# Tuning a helical minibinder against LolB

The target is the outer-membrane lipoprotein LolB from Rhodoferax.

Target sequence: MWYGKLLLRTHADPANQQGLAQTFNASFELQGNAQTGQLRLSTPLGTTAALVEWTSQEAKLNLPGKTQSFTNLDTLSQQLLGTVVPVAGFFDWLRGIDRPINGWSVDLSEFEQGKIGAHRQHPTPAAELRLLLEQ

Starting binder sequence: SREWRRARRFARGLAEFLLLFLKLLVDEFRFVARRERREPERREAFRRQREHVERLIRGNIGRIERILEQYFPDDRDFYGRLGRLYRRAFG

Folding the sequences together gives this model.
């Protein structure tokens, strides 16, 4: 089981990144593996904002007030966000393995300090993800 | 273009999630503000938490506004939803 802080940064207007970049912070808890597991995102006070659960047969998104089922994680992210988000691929990065995932670049240079960085330039908006592992 | 349409779909999904997250943050802000008033022995701790959550709310609002300006400038329903959350927190 991994848990820590997640920082997501997006650039809705890349020409004005300095004053316009905003961050999304959440606590995360991740368990399992690429075939079966769960990811929980929470607010600073611990309120569950999203719970994603998957098996080899399906993926489920639990949000306050609704639950949606999908064929798999890729379908879930494609339908909700218009692109595949590499949640299952996090397991390699969390183990310090620099495995390429389509569209994403990972930075493991500070892995020994519990820091993992990743970024995607396309599709727009560009995204930057940082994980800080706790424990 | 195909690339722009894909980016716009991603932007829609991200904005919808950020609105959901913003609602949770506003609820927490109001909860902590109530506790700050009602528990004077813990007022300083609640004040720090309230100010922290407020910074997150304002940052999140800014990100949503930029997404709307770039991809959904004429979507009055989106702006209306954002405005109602702002008023609920600070109005």
């Amino acid at each position: 089981m991994w848990y820590g802080k997640l920082l997501l940064r997006t650039h809705a207007d890349p020409a004005n990144q300095q004053g316009l970049a905003q961050t999304f912070n959440a606590s995360f808890e991740l368990q399992g593996n690429a075939q079966t597991g769960q990811l929980r995102l929470s607010t600073p006070l611990g309120t569950t904002a999203a719970l994603v659960e998957w098996t080899s047969q399906e993926a489920k998104l639990n949000l306050p007030g609704k639950t949606q089922s999908f064929t798999n994680l890729d379908t879930l992210s494609q339908q909700l966000l218009g692109t595949v988000v590499p949640v299952a691929g996090f397991f390699d990065w969390l183990r310090g393995i620099d495995r390429p995932i389509n569209g994403w670049s990972v930075d493991l240079s500070e892995f020994e300090q519990g820091k993992i960085g990743a970024h995607r330039q396309h599709p727009t908006p560009a995204a930057e993800l940082r994980l800080l592992l706790e424990q | 273009s195909r690339e722009w349409r894909r980016a716009r779909r991603f932007a829609r999904g991200l904005a919808e999630f950020l609105l959901l997250f913003l609602k949770l943050l506003v609820d927490e802000f109001r909860f902590v503000a109530r506790r700050e008033r009602r528990e004077p022995e813990r007022r300083e701790a609640f004040r720090r938490q309230r100010e922290h959550v407020e910074r997150l709310i304002r940052g999140n609002i800014g990100r949503i506004e930029r997404i709307l300006e770039q991809y959904f400038p004429d979507d009055r329903d989106f702006y209306g939803r954002l405005g109602r959350l702002y008023r609920r927190a600070f109005g």

All structures and binding outcomes described here are computed predictions, not measurements.

## The middle of helix 1

Round 1 makes L20F+R66M in the starting design, the first parent, and the variant ranks worse. Binder Leu20 rests against LolB Leu63 and Pro64, while binder Arg66, on helix 2, has no stable contact. The variant cannot be placed reliably on the target. A rigid ring may fit poorly where leucine sits, but the two mutations cannot be judged separately.

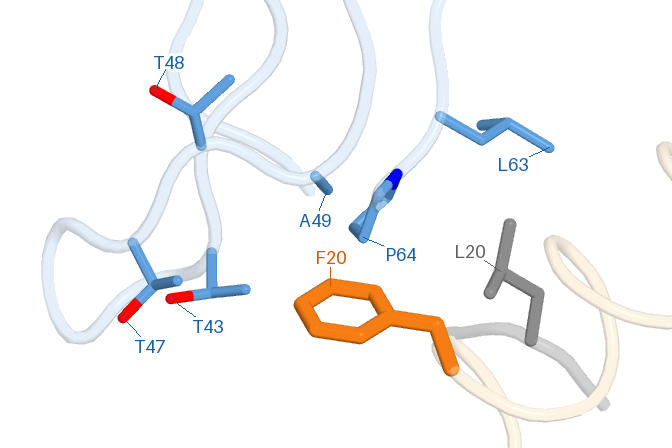
L20F is shown near LolB Leu63 and Pro64, with the old side chain in gray, the new one in orange and target residues in blue. Throughout, dashed lines are the polar contacts of just the one model drawn; only those that persist from model to model count as bonds in the text.

Round 2, L24F+Q70M, is disfavored by the calculation. In the parent, Leu24 lies against LolB Thr43, Ala49 and Pro64, and binder Gln70 only grazes LolB Ala12. Again no dependable binding arrangement emerges. Crowding by the larger phenylalanine is plausible, although the methionine could contribute.

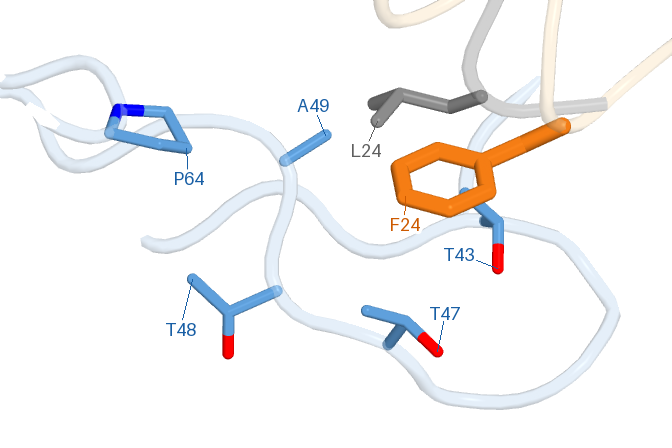
L24F is shown with LolB Thr43, Ala49 and Pro64.

## Along both helices

Round 3 introduces G59Q, which ranks better and becomes the parent. Neither glycine nor glutamine holds a steady target contact at this helix 2 position, although binder Phe17 gains packing against LolB Leu63. Glutamine favors a helix more than glycine does, so the benefit may be indirect.

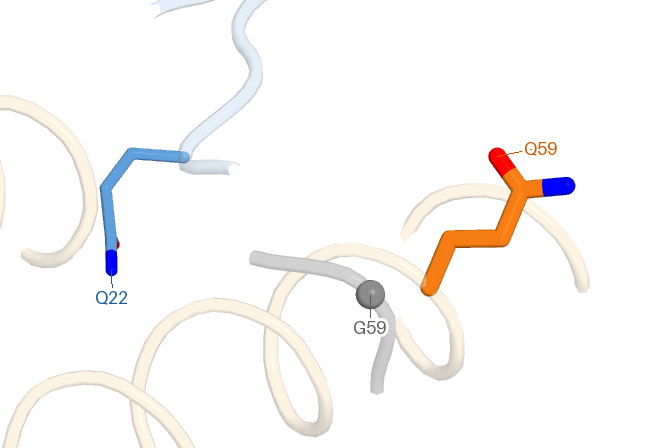
G59Q is shown with LolB Gln22.

In round 4, F10I+Q70R is predicted to bind far better, and both mutations are carried forward. On helix 1, Phe10 contacts LolB Thr10, Leu81 and Pro125, of which the smaller isoleucine keeps only Leu81. Binder position 70 just brushes LolB Gly19 and Leu20 with either side chain.

Elsewhere, binder Phe17 gains LolB Ala49, binder Phe31 gains LolB Leu45, and binder Arg63 hydrogen-bonds to the target's Thr23 backbone. Binder Glu28 gives up packing on LolB Thr43 and a hydrogen bond to Thr47. The helices may be settling more comfortably, but neither mutation can be credited alone.

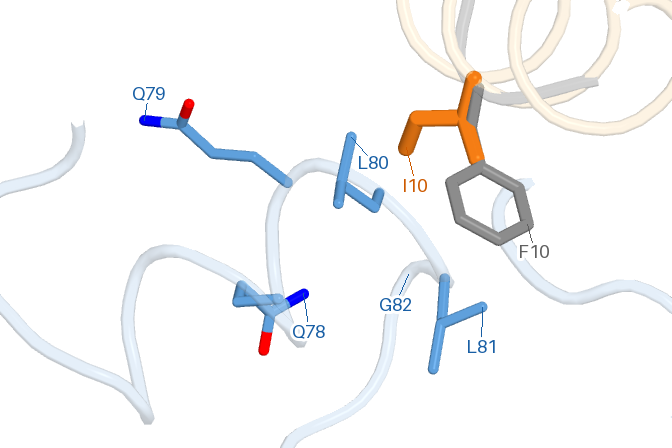
F10I is shown near LolB Leu81 and Gly82, with the old binder overlaid on the new pose.

Round 5 tests L25M, which is predicted to be harmful and is dropped. Both side chains reach from helix 1 to LolB Thr43, but the binder shifts. Its Glu3 and Arg6 find new contacts, while its Ile10 leaves LolB Leu81 and its Phe17 leaves LolB Ala49 and Ala50. The gains near the helix tip apparently do not repay the lost hydrophobic packing.

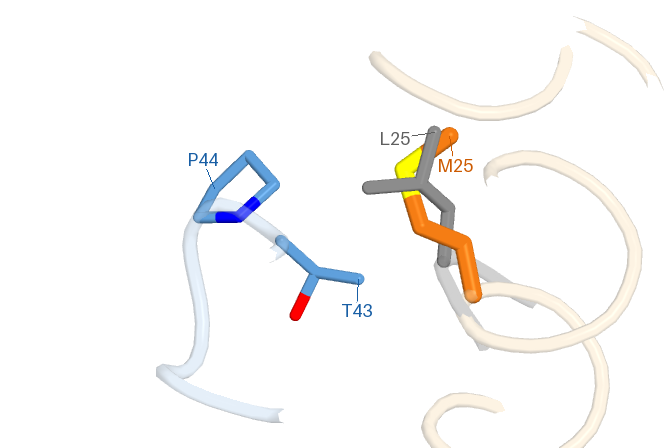
L25M is shown beside LolB Thr43 and Pro44.

With R63D, round 6 ranks far worse. Binder Arg63 packs against LolB Thr23 and hydrogen-bonds to its backbone and to LolB Asn25. Aspartate keeps the backbone bond and leans on LolB Gln22, while binder Gln59 takes over the bond to Asn25. On helix 1, Phe17 loses LolB Ala49 and Leu18 loses LolB Phe24. A negative charge may be poorly suited to this target strand.

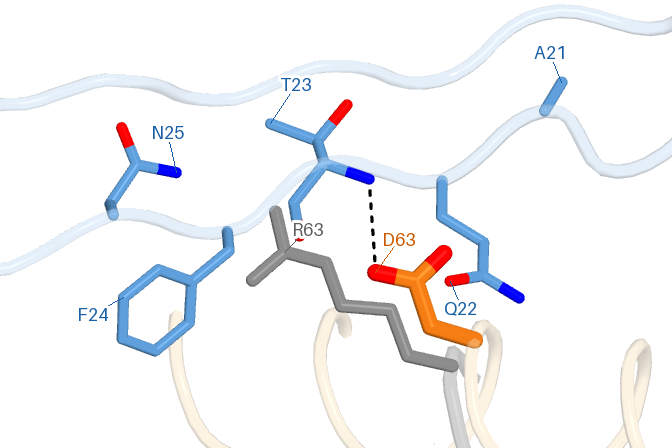
R63D is shown along LolB Gln22, Thr23 and Asn25.

Round 7, Y71I, is strongly disfavored, so the parent stays. Both residues reach from helix 2 to Leu20 in a LolB loop, and the only contact lost is the hydrogen bond from binder Arg63 to LolB Asn25. Tyrosine's broad ring may cover the loop better, but the contacts do not explain so large a penalty.

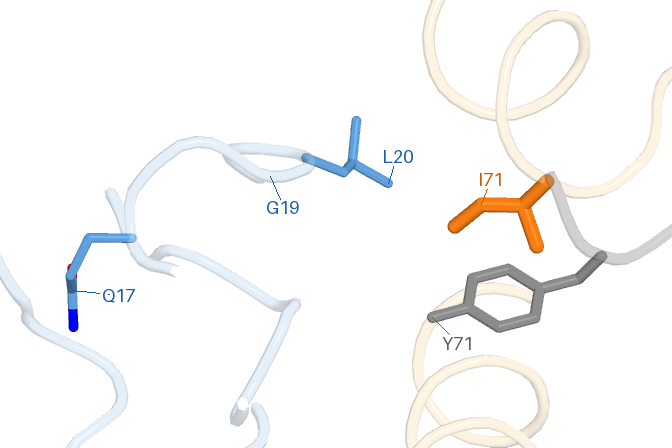
Y71I is shown with LolB Gln17, Gly19 and Leu20.

## Helix 1 from end to end

Round 8 makes L14N, which is predicted to bind better and is kept. Binder Leu14 scarcely reaches LolB Leu80 and Leu81, at the end of a target helix. Asn14 hydrogen-bonds to the backbone of LolB Leu80, packs against LolB Leu81 and Gly82, and forms a backbone-to-backbone bond with LolB Gln79. Helix ends expose unpaired backbone groups, which probably explains why a small amide suits this spot.

Binder Ile10 also moves from LolB Leu81 to Gln78, binder Phe17 gains LolB Leu80, and binder Phe21 gains LolB Ser42. Binder Arg63 loses its packing on LolB Thr23 and its bond to Asn25.

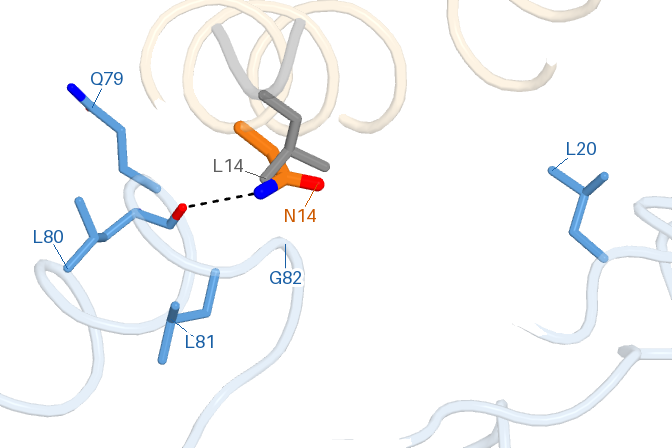
L14N is shown with LolB Gln79, Leu80, Leu81 and Gly82.

In round 9, L18M ranks about the same, and the parent keeps leucine. Either side chain lies against LolB Phe24. Binder Arg63 gains a hydrogen bond to LolB Gln22, while binder Phe21 loses LolB Ser42. The position seems to accept either of these similarly sized hydrophobic residues.

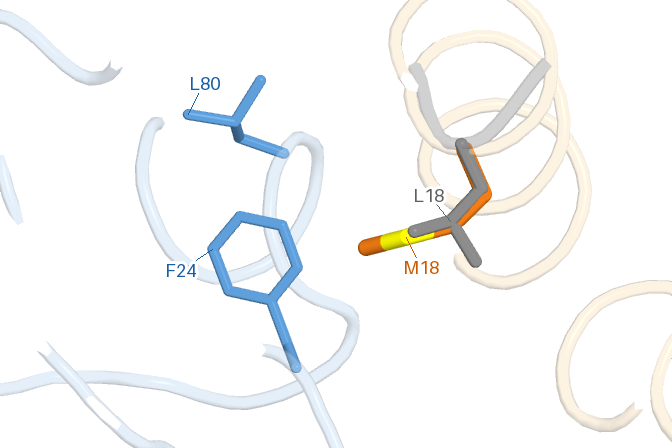
L18M is shown with LolB Phe24 and Leu80.

Round 10 combines N14L+I67N and ranks far worse. The variant has no trustworthy placement on the target. Leucine removes the amide with which binder Asn14 meets the LolB helix end, while binder Ile67 only skims LolB Gln22 in the parent. Earlier parents dock with Leu14, so the polar Asn67 may add to the damage, perhaps by unsettling helix 2.

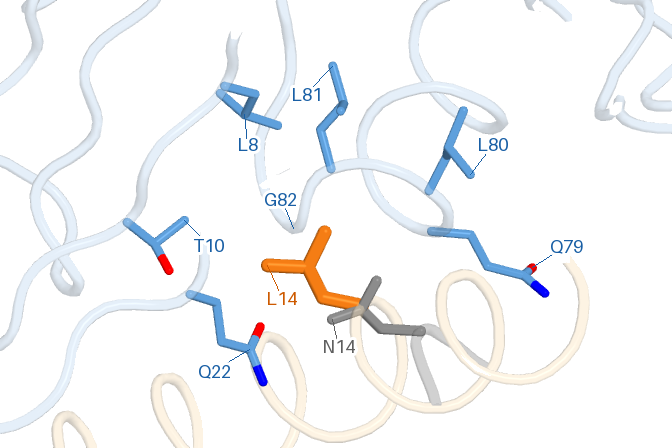
N14L is shown near LolB Gln79 through Gly82.

R6H, in round 11, is predicted to be harmless but no better, and is not kept. Near the start of helix 1, arginine and histidine both make only glancing contact with LolB Gln78. Binder Arg63 loses a hydrogen bond to the target's Leu81 backbone at little apparent cost.

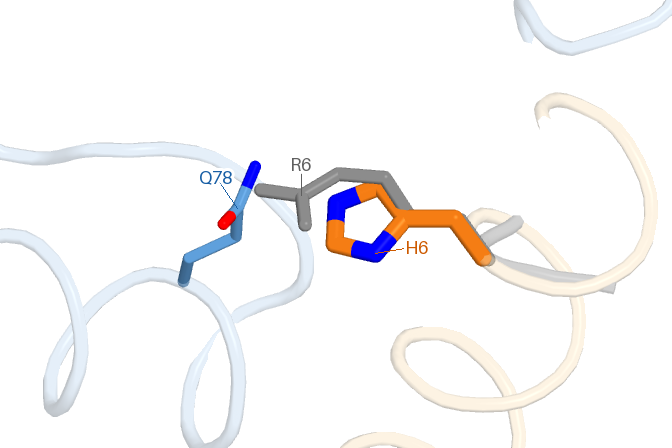
R6H is shown beside LolB Gln78.

Round 12 tries F31S, and the ranking hardly moves, leaving the parent in place. Binder Phe31 covers LolB Leu45, whereas serine makes no lasting contact. Binder Arg70 meanwhile picks up LolB Gln17. The ring at this end of helix 1 appears dispensable, even though it touches the target.

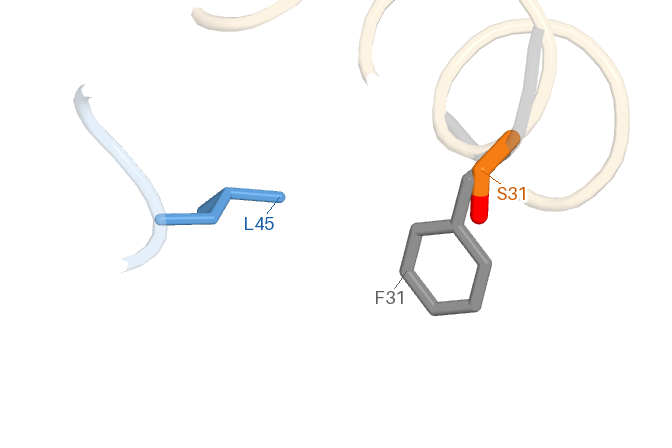
F31S is shown beside LolB Leu45.

Round 13, F17Y, is predicted to bind far worse and is discarded. Binder Phe17 nestles among LolB Phe24, Ala49, Ala50, Leu63 and Leu80, and tyrosine loses the alanines. Binder Asn14 also loses its backbone bond with LolB Gln79 and its packing on Leu81, and binder Phe21 loses LolB Ser42. The added hydroxyl probably lacks both room and a polar partner in this hydrophobic pocket.

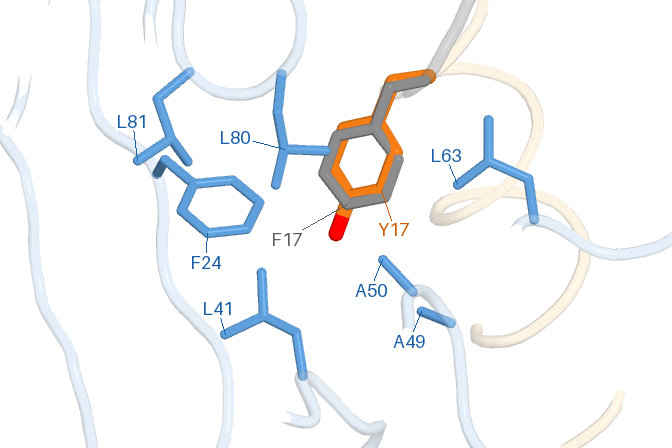
F17Y is shown among LolB Phe24, Ala49, Ala50, Leu63 and Leu80.

## Around the target's Gln22 to Ala26 strand

The calculation strongly disfavors round 14, L56R. On helix 2, the parent's Leu56 sits against LolB Asn25 and Pro44, and with arginine no credible complex is modelled. A long, charged side chain is likely a poor replacement for compact nonpolar packing against a proline ring, and leucine stays.

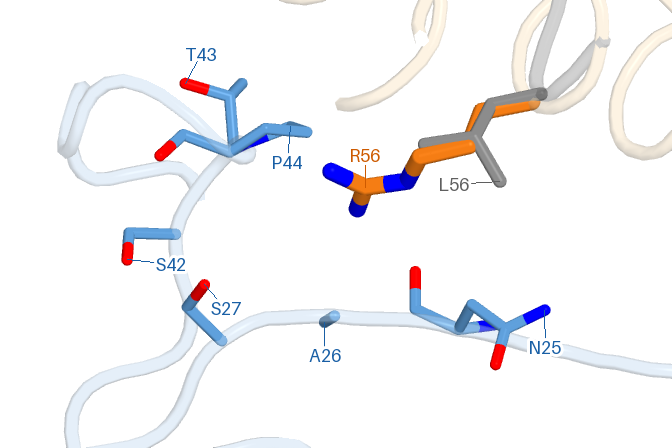
L56R is shown near LolB Asn25 and Pro44, with the variant overlaid on the parent's pose.

Round 15 makes F21L, which ranks far worse. Binder Phe21, on helix 1, spans LolB Phe24, Ala26, Ser42, Thr43 and Ala49, whereas leucine only grazes Phe24, Thr43 and Ala49. Packing is also lost at binder Asn14, Leu18 and Phe31. Hydrophobicity alone seems insufficient here, and the ring's reach may help seat the whole helix.

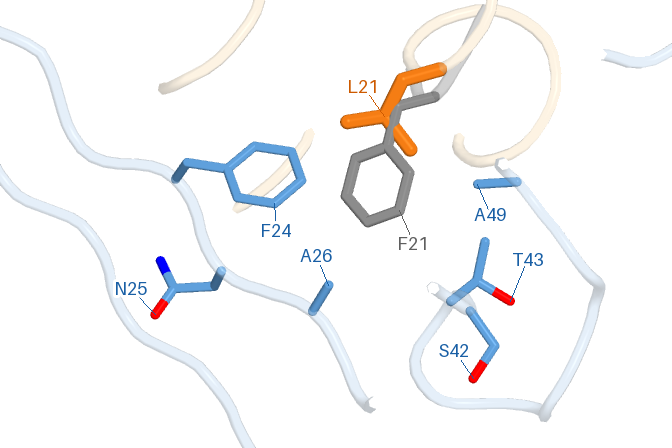
F21L is shown with LolB Phe24, Ala26, Ser42, Thr43 and Ala49.

In round 16, R63N is predicted to be helpful and joins the parent. Both residues pack against LolB Gln22 and hydrogen-bond to it through their own backbone. Arginine also bonds to the backbone of LolB Leu81, while asparagine bonds to that of Thr23. Along helix 2, binder Gln59, Arg66 and Ile67 gain packing on LolB Thr23, Ala21 and Leu20, respectively.

A shorter side chain may let the helix lie closer to the strand. The similarly sized aspartate of round 6 makes the same Thr23 bond yet ranks far worse, which suggests that neutrality matters, although the two parents differ.

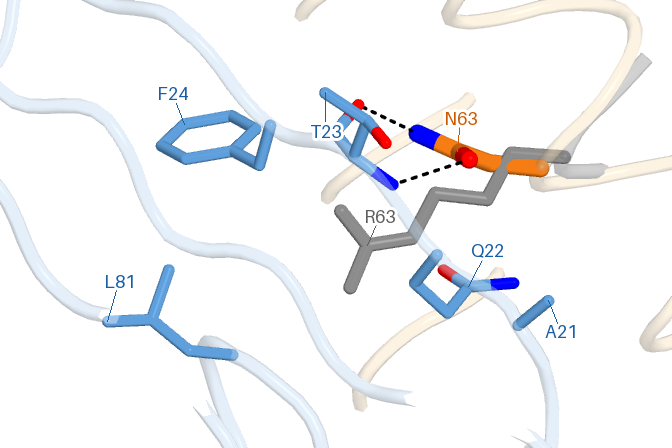
R63N is shown with LolB Gln22, Thr23 and Leu81.

Round 17, R66S, ranks roughly level with the parent and is not adopted. Binder Arg66 packs against LolB Ala21 and hydrogen-bonds to its backbone, while serine hardly reaches LolB Leu20 and Ala21. Binder Tyr71 also loses its packing on that leucine. These loop contacts may be too exposed to add much.

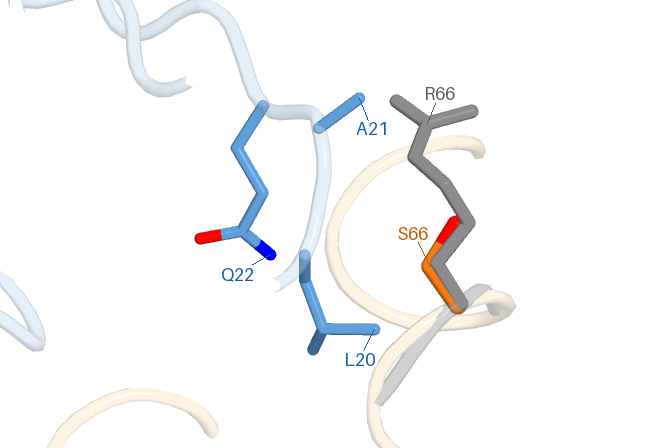
R66S is shown with LolB Leu20, Ala21 and Gln22.

Round 18 pairs V53L+Q59N, which the calculation neither favors nor disfavors, so the parent stands. Binder Leu53 packs against LolB Pro44, which valine only brushes. Binder Asn59 bonds to the LolB Thr23 backbone, replacing glutamine's packing on Thr23 and bond to Asn25. Binder Glu28 gains contacts with LolB Thr43 and Thr47, while binder Arg66 loses packing on LolB Ala21. The gains and losses may simply cancel.

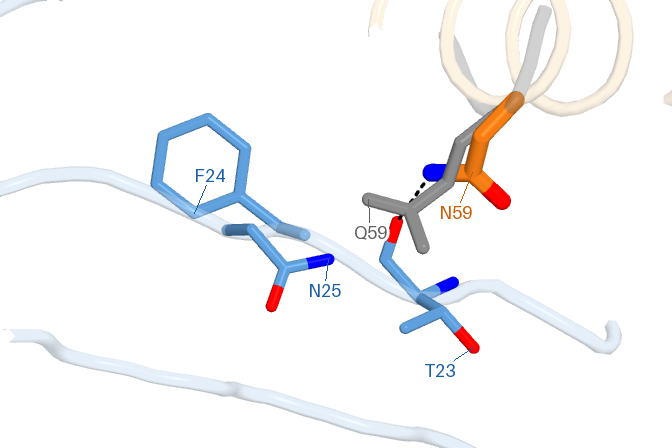
Q59N is shown along LolB Thr23, Phe24 and Asn25.

## The whole interface

The best design overall is the parent from round 16, carrying F10I+L14N+G59Q+R63N+Q70R. It ranks far better than the start, and its interface is predicted with confidence.

Final binder sequence: SREWRRARRIARGNAEFLLLFLKLLVDEFRFVARRERREPERREAFRRQREHVERLIRQNIGNIERILERYFPDDRDFYGRLGRLYRRAFG

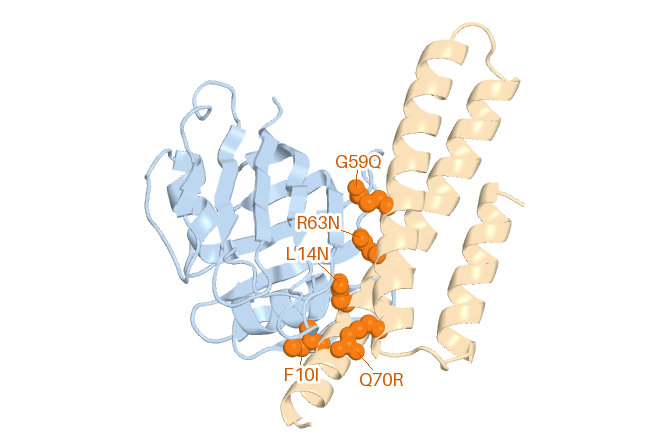
The final complex is shown with LolB in pale blue, the binder in pale orange and the side chains that differ from the start as orange spheres.

The predictions favor a hydrophobic center on helix 1, with phenylalanine at binder positions 17 and 21 covering the surface around LolB Phe24 and Ala49. Leucines at binder positions 20, 24 and 25 flank it, and position 18 accepts leucine or methionine. On helix 2, they favor Leu56 against LolB Pro44 and Tyr71 beside LolB Leu20.

Around that center, neutral amides are favored: binder Asn14 at the target's helix end, and binder Asn63 and Gln59 along its strand. Binder Ile10 and Arg70 are supported only as a pair, while positions 6, 31 and 66 tolerate the substitutions tried.

The calculations argue against a hydroxyl on the binder's Phe17, a smaller side chain at 21, methionine at 25, arginine at 56, a negative charge at 63 and isoleucine at 71. Phenylalanine at 20 or 24 and asparagine at 67 are also suspect, though each is tested only alongside another mutation.